The binder covers a largely hydrophobic helical surface on its target, a DUF1569 domain-containing protein from Burkholderiales. A tryptophan lies at one end of this strip, leucines run along the middle, and arginines sit at the other end.

Target sequence: MSRLQWRDFEAVLAGLEALPRASLPAVVEGRTLAQALLHGAQGIEYSMRGFPQPKPRWFQLTLGALAFSVFRRRGWMSHDRRAPVPGEPAPPADADEAQALARLQSAIAAFRAWPGPWSPHFAYGALDRAGHEQAHAMHLADHVQAFLGD

The starting design is an 80-residue minibinder: DEFIDALREFMDILREARDDGFIDDEEYREYAEEVREALRAYERHGEEGAHEALAALARLTLRVLRRARRRERRRRRHHQ

Co-folded model of the target and the binder:
């Protein structure tokens, strides 16, 4: 199966609509699909409100800068899907897919209306709107990819 | 150790960069050796080694990205 390449939120929303959700595994790499969508939505919210525990600047200027450059050129990212965003709350055990999708749609709508300033990405550092959008789109794609198989 | 784990992750990203064609095999070997040197400096000298390793890693990151941009500019010229 070819790797999802969601480069913006339009691609995210279209891709999620097309998912065969009823036939996907219930849990992959420690998350249900609902939990993965909430995780992605929360990341989008952090770009506007602030990430709780950003990586140190040396990480952002070295590992983060290199990783993001590779990912955005190829159009997809890879990461430790079990890892939380540092400082994020634990996912709700009883997460509902409809509620998770609604929160994600709400986060995307808020992102599109947000005039700035942008909070530095916890791993990649300072990004503009397009950078934040692509980072979050690729992040969601990688989590959804786990349910489709690598 | 969080710094050592980050250097290992840097090596993984360099490998992915080579596999995806972001850098070539010769560049990968050069860059990987520089990361290994940074790790050795950190292990030999503790706190002073950490400072040296960070400076080296920052210079390496900038060089990797600059070379990739130059390669992209040359490719565009050949398609014009």
């Amino acid at each position: 199966m070819s790797r999802l390449q969601w480069r913006d939120f339009e691609a995210v929303l279209a891709g999620l609509e097309a998912l065969p959700r009823a036939s996907l595994p219930a849990v992959v790499e420690g998350r249900t699909l609902a939990q993965a969508l909430l995780h992605g939505a929360q990341g989008i919210e952090y770009s506007m409100r602030g990430f709780p525990q950003p990586k140190p600047r040396w990480f952002q200027l070295t590992l983060g800068a290199l990783a993001f450059s590779v990912f955005r050129r190829r159009g997809w990212m890879s990461h430790d899907r079990r890892a939380p965003v540092p400082g994020e709350p634990a996912p709700p055990a009883d997460a509902d897919e409809a509620q998770a999708l609604a929160r994600l749609q709400s986060a995307i709508a808020a992102f599109r209306a947000w005039p700035g300033p942008w909070s530095p990405h916890f791993a990649y550092g300072a990004l503009d709107r397009a950078g934040h959008e692509q980072a979050h789109a690729m992040h969601l794609a990688d989590h959804v990819q786990a349910f489709l198989g690598d | 150790d969080e710094f050592i784990d980050a250097l290992r992750e840097f090596m993984d990203i360099l490998r992915e960069a080579r596999d995806d064609g972001f850098i070539d095999d010769e560049e990968y070997r050069e860059y990987a050796e520089e990361v290994r040197e940074a790790l050795r400096a950190y292990e030999r000298h503790g706190e002073e080694g950490a400072h040296e390793a960070l400076a080296a890693l920052a210079r390496l990151t900038l060089r990797v990205l600059r070379r990739a941009r130059r390669r992209e500019r040359r490719r565009r010229r050949h398609h014009q």

All structures and binding effects here are computed, and none has been tested by experiment. Each step makes substitutions in the reference, the best binder so far, and is judged against it.

What does Ala58→Glu do in binder helix 3, where the alanine only grazes target Thr62? Predicted affinity rises sharply, and the variant becomes the reference. Glu58 rests against target Thr62, while binder Ile13 trades target Leu63 for Phe71. The longer side chain may add packing, though these small shifts hardly explain so large a gain.

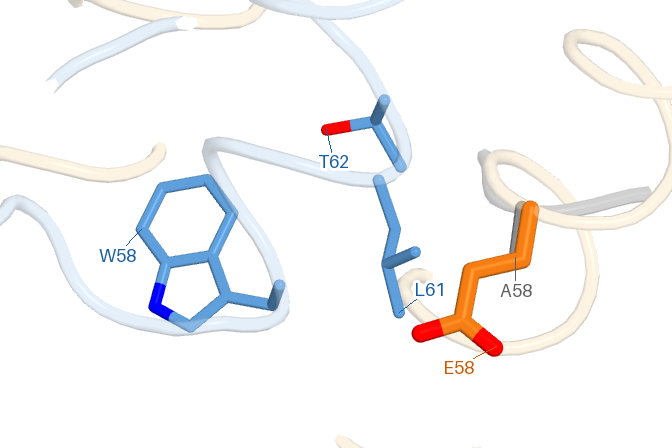
Ala58→Glu, with the old side chain gray, the new one orange, and target Trp58, Leu61 and Thr62 blue. In every panel, a dashed line is a polar contact in that particular model; the discussion ignores those that don't recur across predictions.

How does Leu54→Gln + Ala68→Met fare in helix 3, where the leucine meets target Trp58 and the alanine has no steady partner? The modelled interface improves, and both substitutions join Glu58 in the reference. Gln54 stays against target Trp58, and Met68 reaches target Ser69, Val70 and Arg73. That added coverage is a plausible cause, but the two effects cannot be separated.

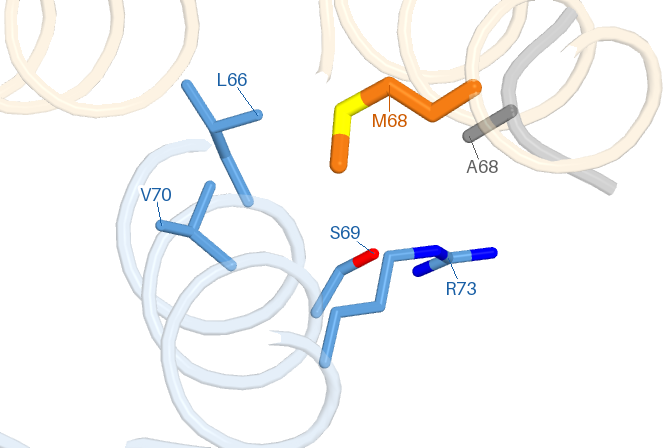
Ala68→Met with target Leu66, Ser69, Val70 and Arg73.

Binder Ile13, in helix 1, touches target Leu66, Ala67, Val70 and Phe71, and the binder's loop residue Phe22 touches target Val70, Arg73 and Arg74. What follows from Ile13→Val + Phe22→Tyr? Predicted affinity holds level, and the reference stays. Val13 loses target Phe71, while Tyr22 hydrogen-bonds to the backbone of target Arg74. The changes may offset each other, or both may be minor.

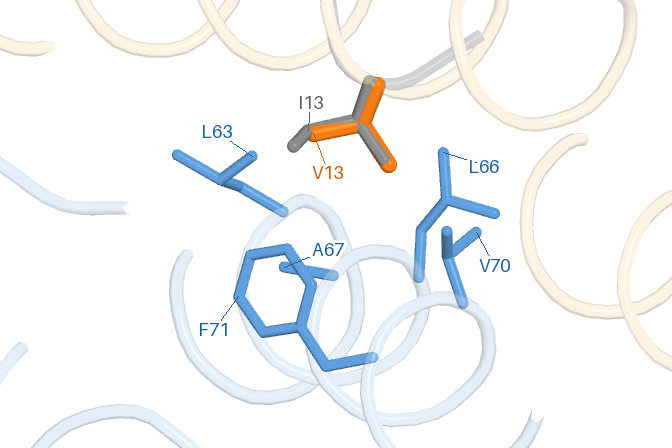
Ile13→Val with target Leu63, Leu66, Ala67, Val70 and Phe71.

What about Glu9→Asp + Gln54→Asp, at positions touching target Leu63 and Trp58, respectively? The pair is predicted to weaken binding greatly and is dropped. Asp9 has no steady contact, and Asp54 meets target Val70, far along the strip, which suggests a shifted binder. Short, charged side chains may cover this hydrophobic end poorly.

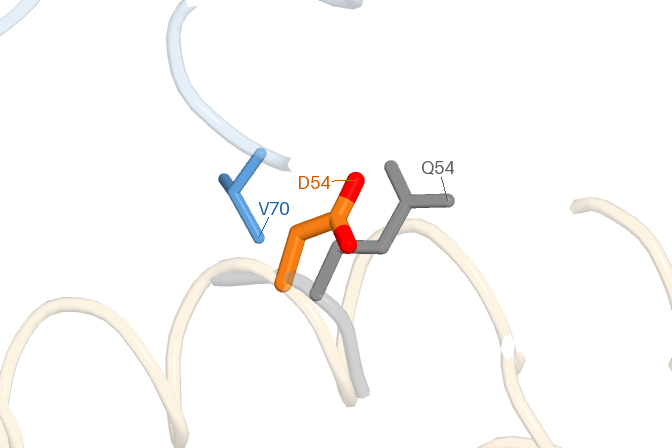
Gln54→Asp with target Val70, the old binder laid onto the new pose.

Does Leu65→Val matter, given that this helix 3 leucine lies against target Leu66? The score hardly distinguishes the two, so leucine stays. Val65 meets target Ser69 instead, while binder Thr61 and Val64 take up contact with target Leu66, perhaps compensating.

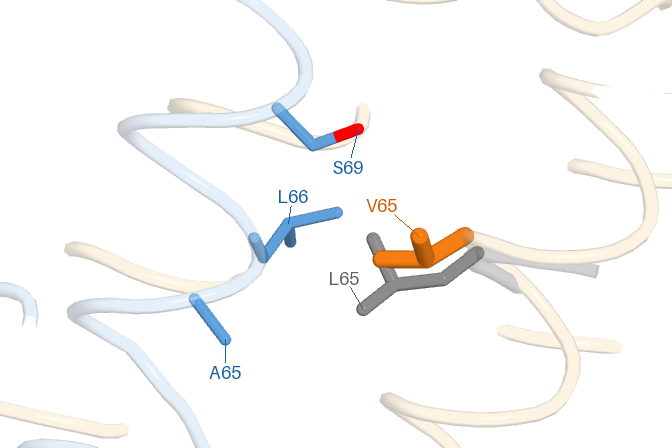
Leu65→Val with target Ala65, Leu66 and Ser69.

In binder helix 3, Leu57 touches target Thr62, and Met68 spans target Ser69, Val70 and Arg73. What comes of Leu57→Phe + Met68→Ala? The modelled interface deteriorates badly, and neither is kept. Phe57 still meets target Thr62, but Ala68 has no steady contact, and binder Arg75 comes near the like-charged target Arg73. Lost methionine packing probably contributes, although the bulky ring may too.

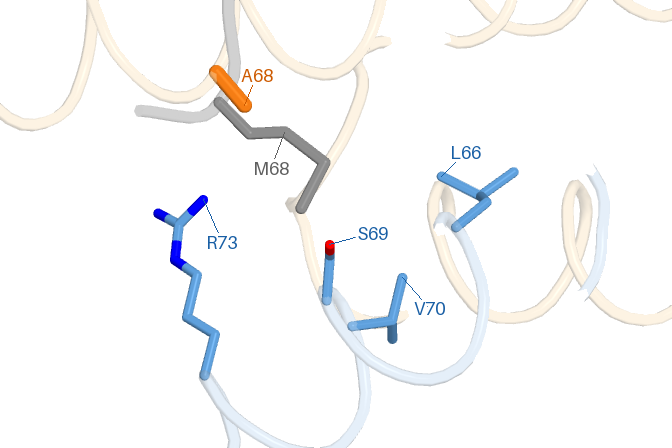
Met68→Ala with target Leu66, Ser69, Val70 and Arg73.

Binder Glu58 now contacts target Leu61 and Thr62, so what does the reversal Glu58→Ala do? Predicted binding is about the same, and the reference retains glutamate. Alanine only brushes those two residues. The earlier benefit may depend on the surrounding sequence, which has since gained Gln54 and Met68; the contacts do not settle why.

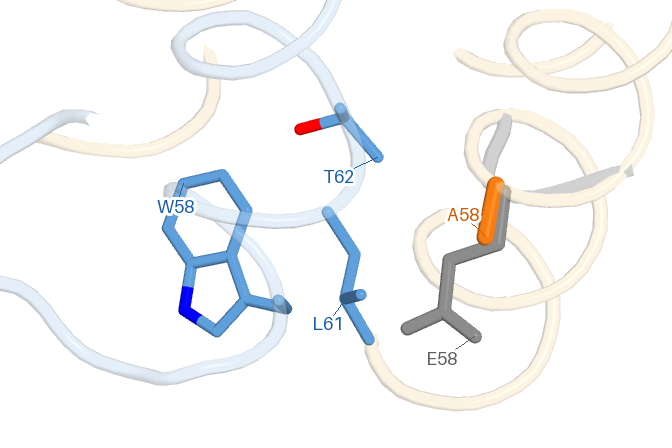
Glu58→Ala with target Trp58, Leu61 and Thr62.

How does Phe10→Val affect helix 1, where the ring lies across target Thr62, Leu63 and Leu66? Predicted affinity falls steeply, so phenylalanine stays. Valine reaches only target Leu63. This lone substitution suggests that hydrophobicity is not enough here: the side chain needs the size to bridge neighbouring turns of the target helix.

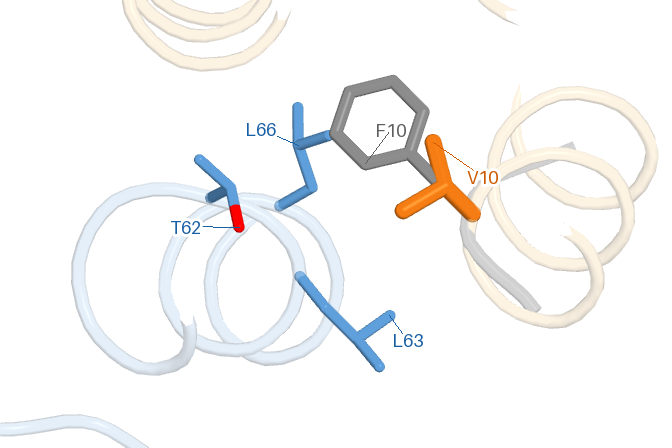
Phe10→Val with target Thr62, Leu63 and Leu66.

What happens with Arg69→Pro, at a helix 3 position that just skims target Arg73? The variant ties with the reference by the score and is not adopted. The backbones of binder Met68 and Pro69 hydrogen-bond to target Arg73, which loses its salt bridge to binder Glu72. Proline usually strains a helix, but gains and losses may balance here.

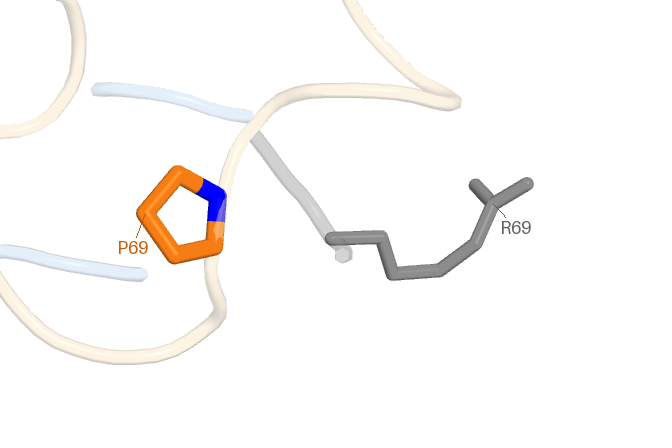
Arg69→Pro, the old binder laid onto the new pose, with no target residue near enough to draw.

What does Phe22→Trp do to the loop that covers target Val70, Arg73 and Arg74? Predicted affinity barely moves, and the reference stands. Trp22 keeps only target Arg73. Binder Asp20 loses its salt bridge to target Arg74, while binder Glu72 gains one to target Arg72, possibly an even exchange.

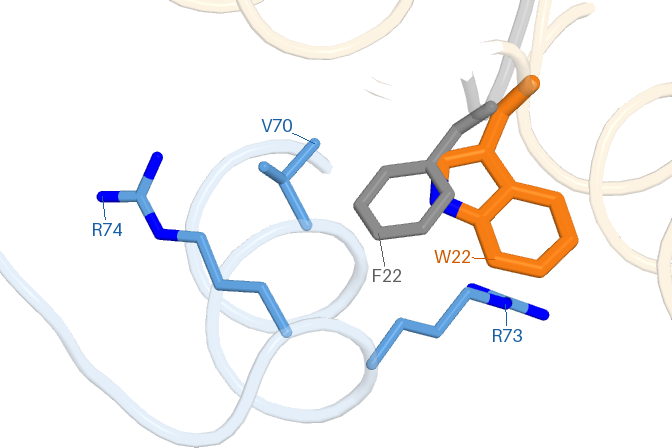
Phe22→Trp with target Val70, Arg73 and Arg74.

Binder Glu9 touches target Leu63, and binder Phe10 covers target Thr62, Leu63 and Leu66. How does Glu9→Met + Phe10→Arg compare? It is far inferior by the score and is discarded. The binder cannot be placed reliably, so its new contacts are unknown. Putting a charge against the target's leucines is a likely cost, though methionine's share is not isolated.

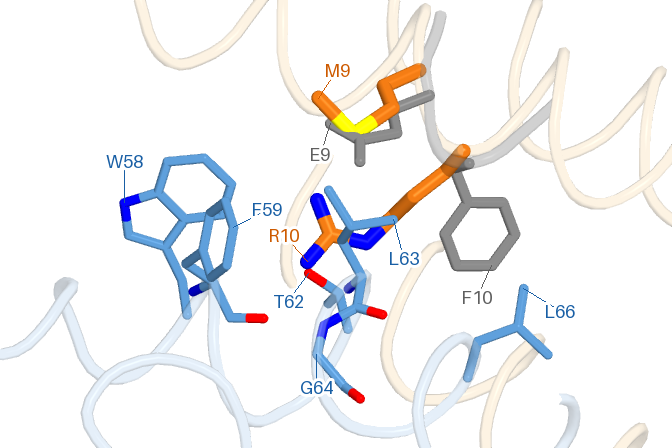
Glu9→Met + Phe10→Arg laid onto the earlier design's pose, with target Trp58, Phe59, Thr62, Leu63, Gly64 and Leu66.

What is the effect of Glu72→Asp in helix 3, where the glutamate forms a salt bridge with target Arg73? Expected binding is essentially unchanged, and glutamate remains. Aspartate makes the same bridge, presumably because the flexible arginine accommodates a shorter partner.

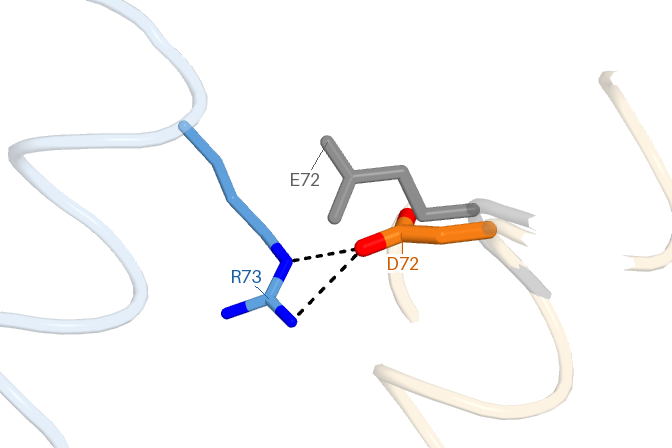
Glu72→Asp with target Arg73.

Binder Ile13 sits among target Leu66, Ala67, Val70 and Phe71, and binder Thr61 meets target Thr62. Where does Ile13→Tyr + Thr61→Val lead? It is predicted to impair binding severely and is set aside. No trustworthy bound arrangement emerges. Tyrosine may be too bulky for this hydrophobic patch, but losing the threonine hydroxyl could also matter.

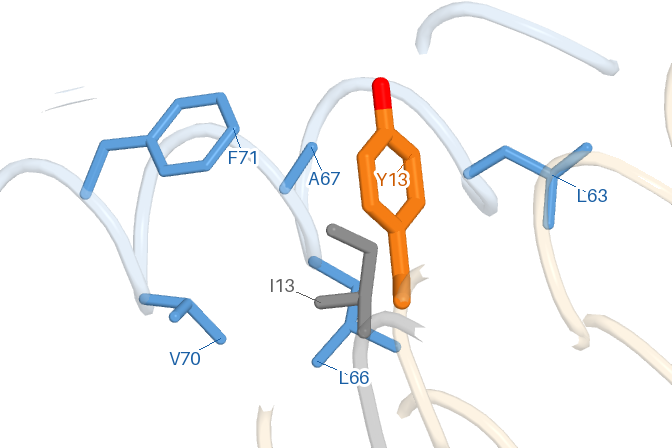
Ile13→Tyr with target Leu63, Leu66, Ala67, Val70 and Phe71.

How does helix 1 respond to Glu9→Tyr + Ala17→Tyr, where the glutamate contacts target Leu63 and the alanine scarcely reaches target Val70? Predicted affinity falls a long way, and the reference is kept. The modelled complex is too uncertain to yield contacts. One or both rings may crowd the space between the helices.

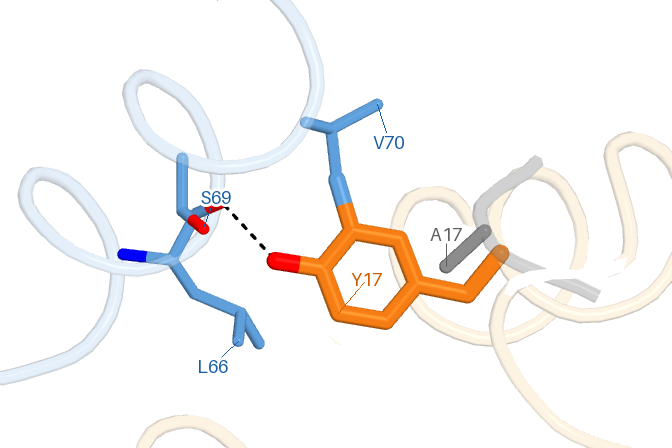
Ala17→Tyr with target Leu66, Ser69 and Val70.

What results from Leu14→Glu + Gln54→Leu, whose original residues meet target Leu66 and Trp58, respectively? The modelled interface deteriorates, and the pair is rejected. Glu14 makes only glancing contact with target Leu66, while Leu54 still lies on target Trp58. A charge beside the hydrophobic centre is a plausible cause, although undoing Gln54 may contribute.

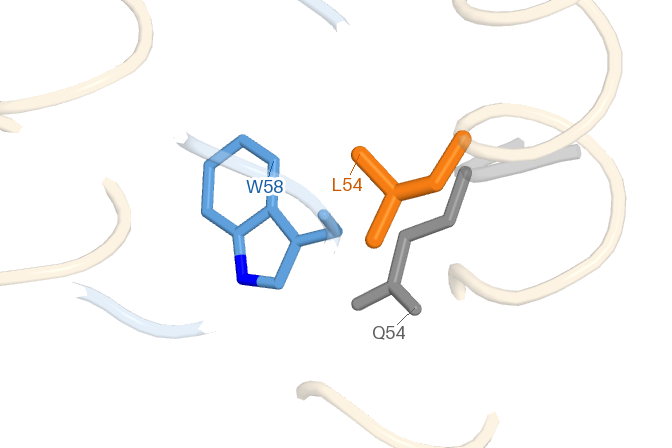
Gln54→Leu with target Trp58.

What does Glu9→Asp do on its own, at the helix 1 contact with target Leu63? Predicted binding stays level, leaving the reference as it is. Asp9 keeps that contact. The large loss with Glu9→Asp + Gln54→Asp therefore probably comes from Asp54, alone or in combination.

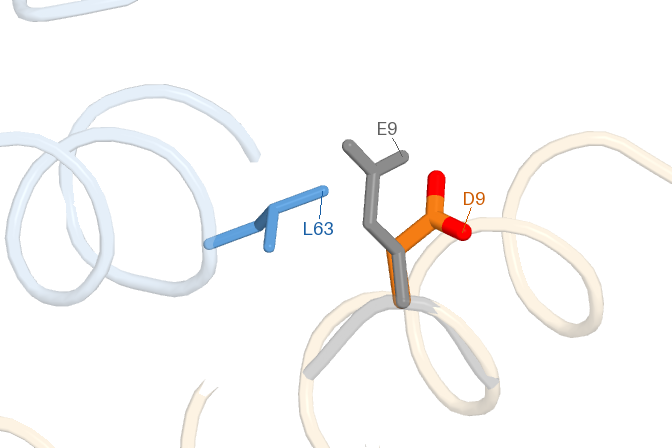
Glu9→Asp with target Leu63.

How does Phe22→Gln fare in the loop over target Val70, Arg73 and Arg74? It is comparable by the score and is not carried forward. Gln22 rests on target Val70 and Arg73 and hydrogen-bonds to the valine's backbone, which may make up for the missing ring.

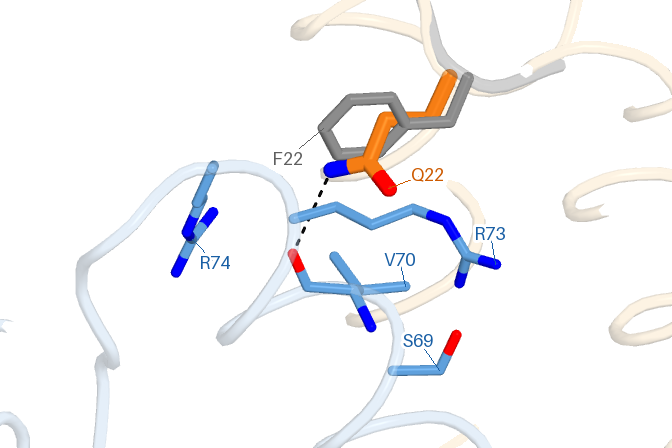
Phe22→Gln with target Ser69, Val70, Arg73 and Arg74.

The best design overall carries Leu54→Gln + Ala58→Glu + Ala68→Met. It is far superior to the start by the score, and its interface is predicted with confidence.

Its sequence is: DEFIDALREFMDILREARDDGFIDDEEYREYAEEVREALRAYERHGEEGAHEAQAALERLTLRVLRRMRRRERRRRRHHQ

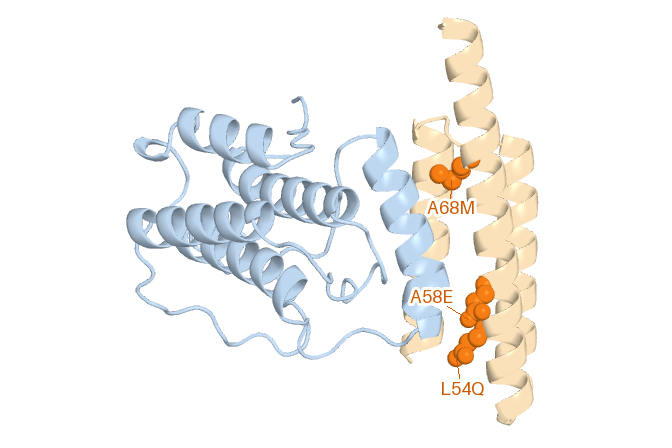
The whole final complex, with the target pale blue, the binder pale orange, and side chains that differ from the start as orange spheres.

The predictions favor a binder with a hydrophobic core over target Thr62 through Phe71. The clearest case is a large ring at binder position 10, supported by aliphatic side chains at 13 and 14. Paired steps also point to a long, flexible methionine at binder position 68. At one end of the best design, binder Phe3, Ala6 and Gln54 cover target Trp58; at the other, binder acids at 16, 20 and 72 pair with the target's arginines. Glutamate at binder position 58 helps the starting sequence but later appears dispensable, and positions 22, 65 and 69 tolerate the replacements tried.

On the binder, the predictions argue most directly against shrinking Phe10. On the less certain evidence of paired substitutions, they also discourage charge at 10 or 14, aspartate at 54, alanine at 68, and bulky aromatics at 9, 13, 17 or 57.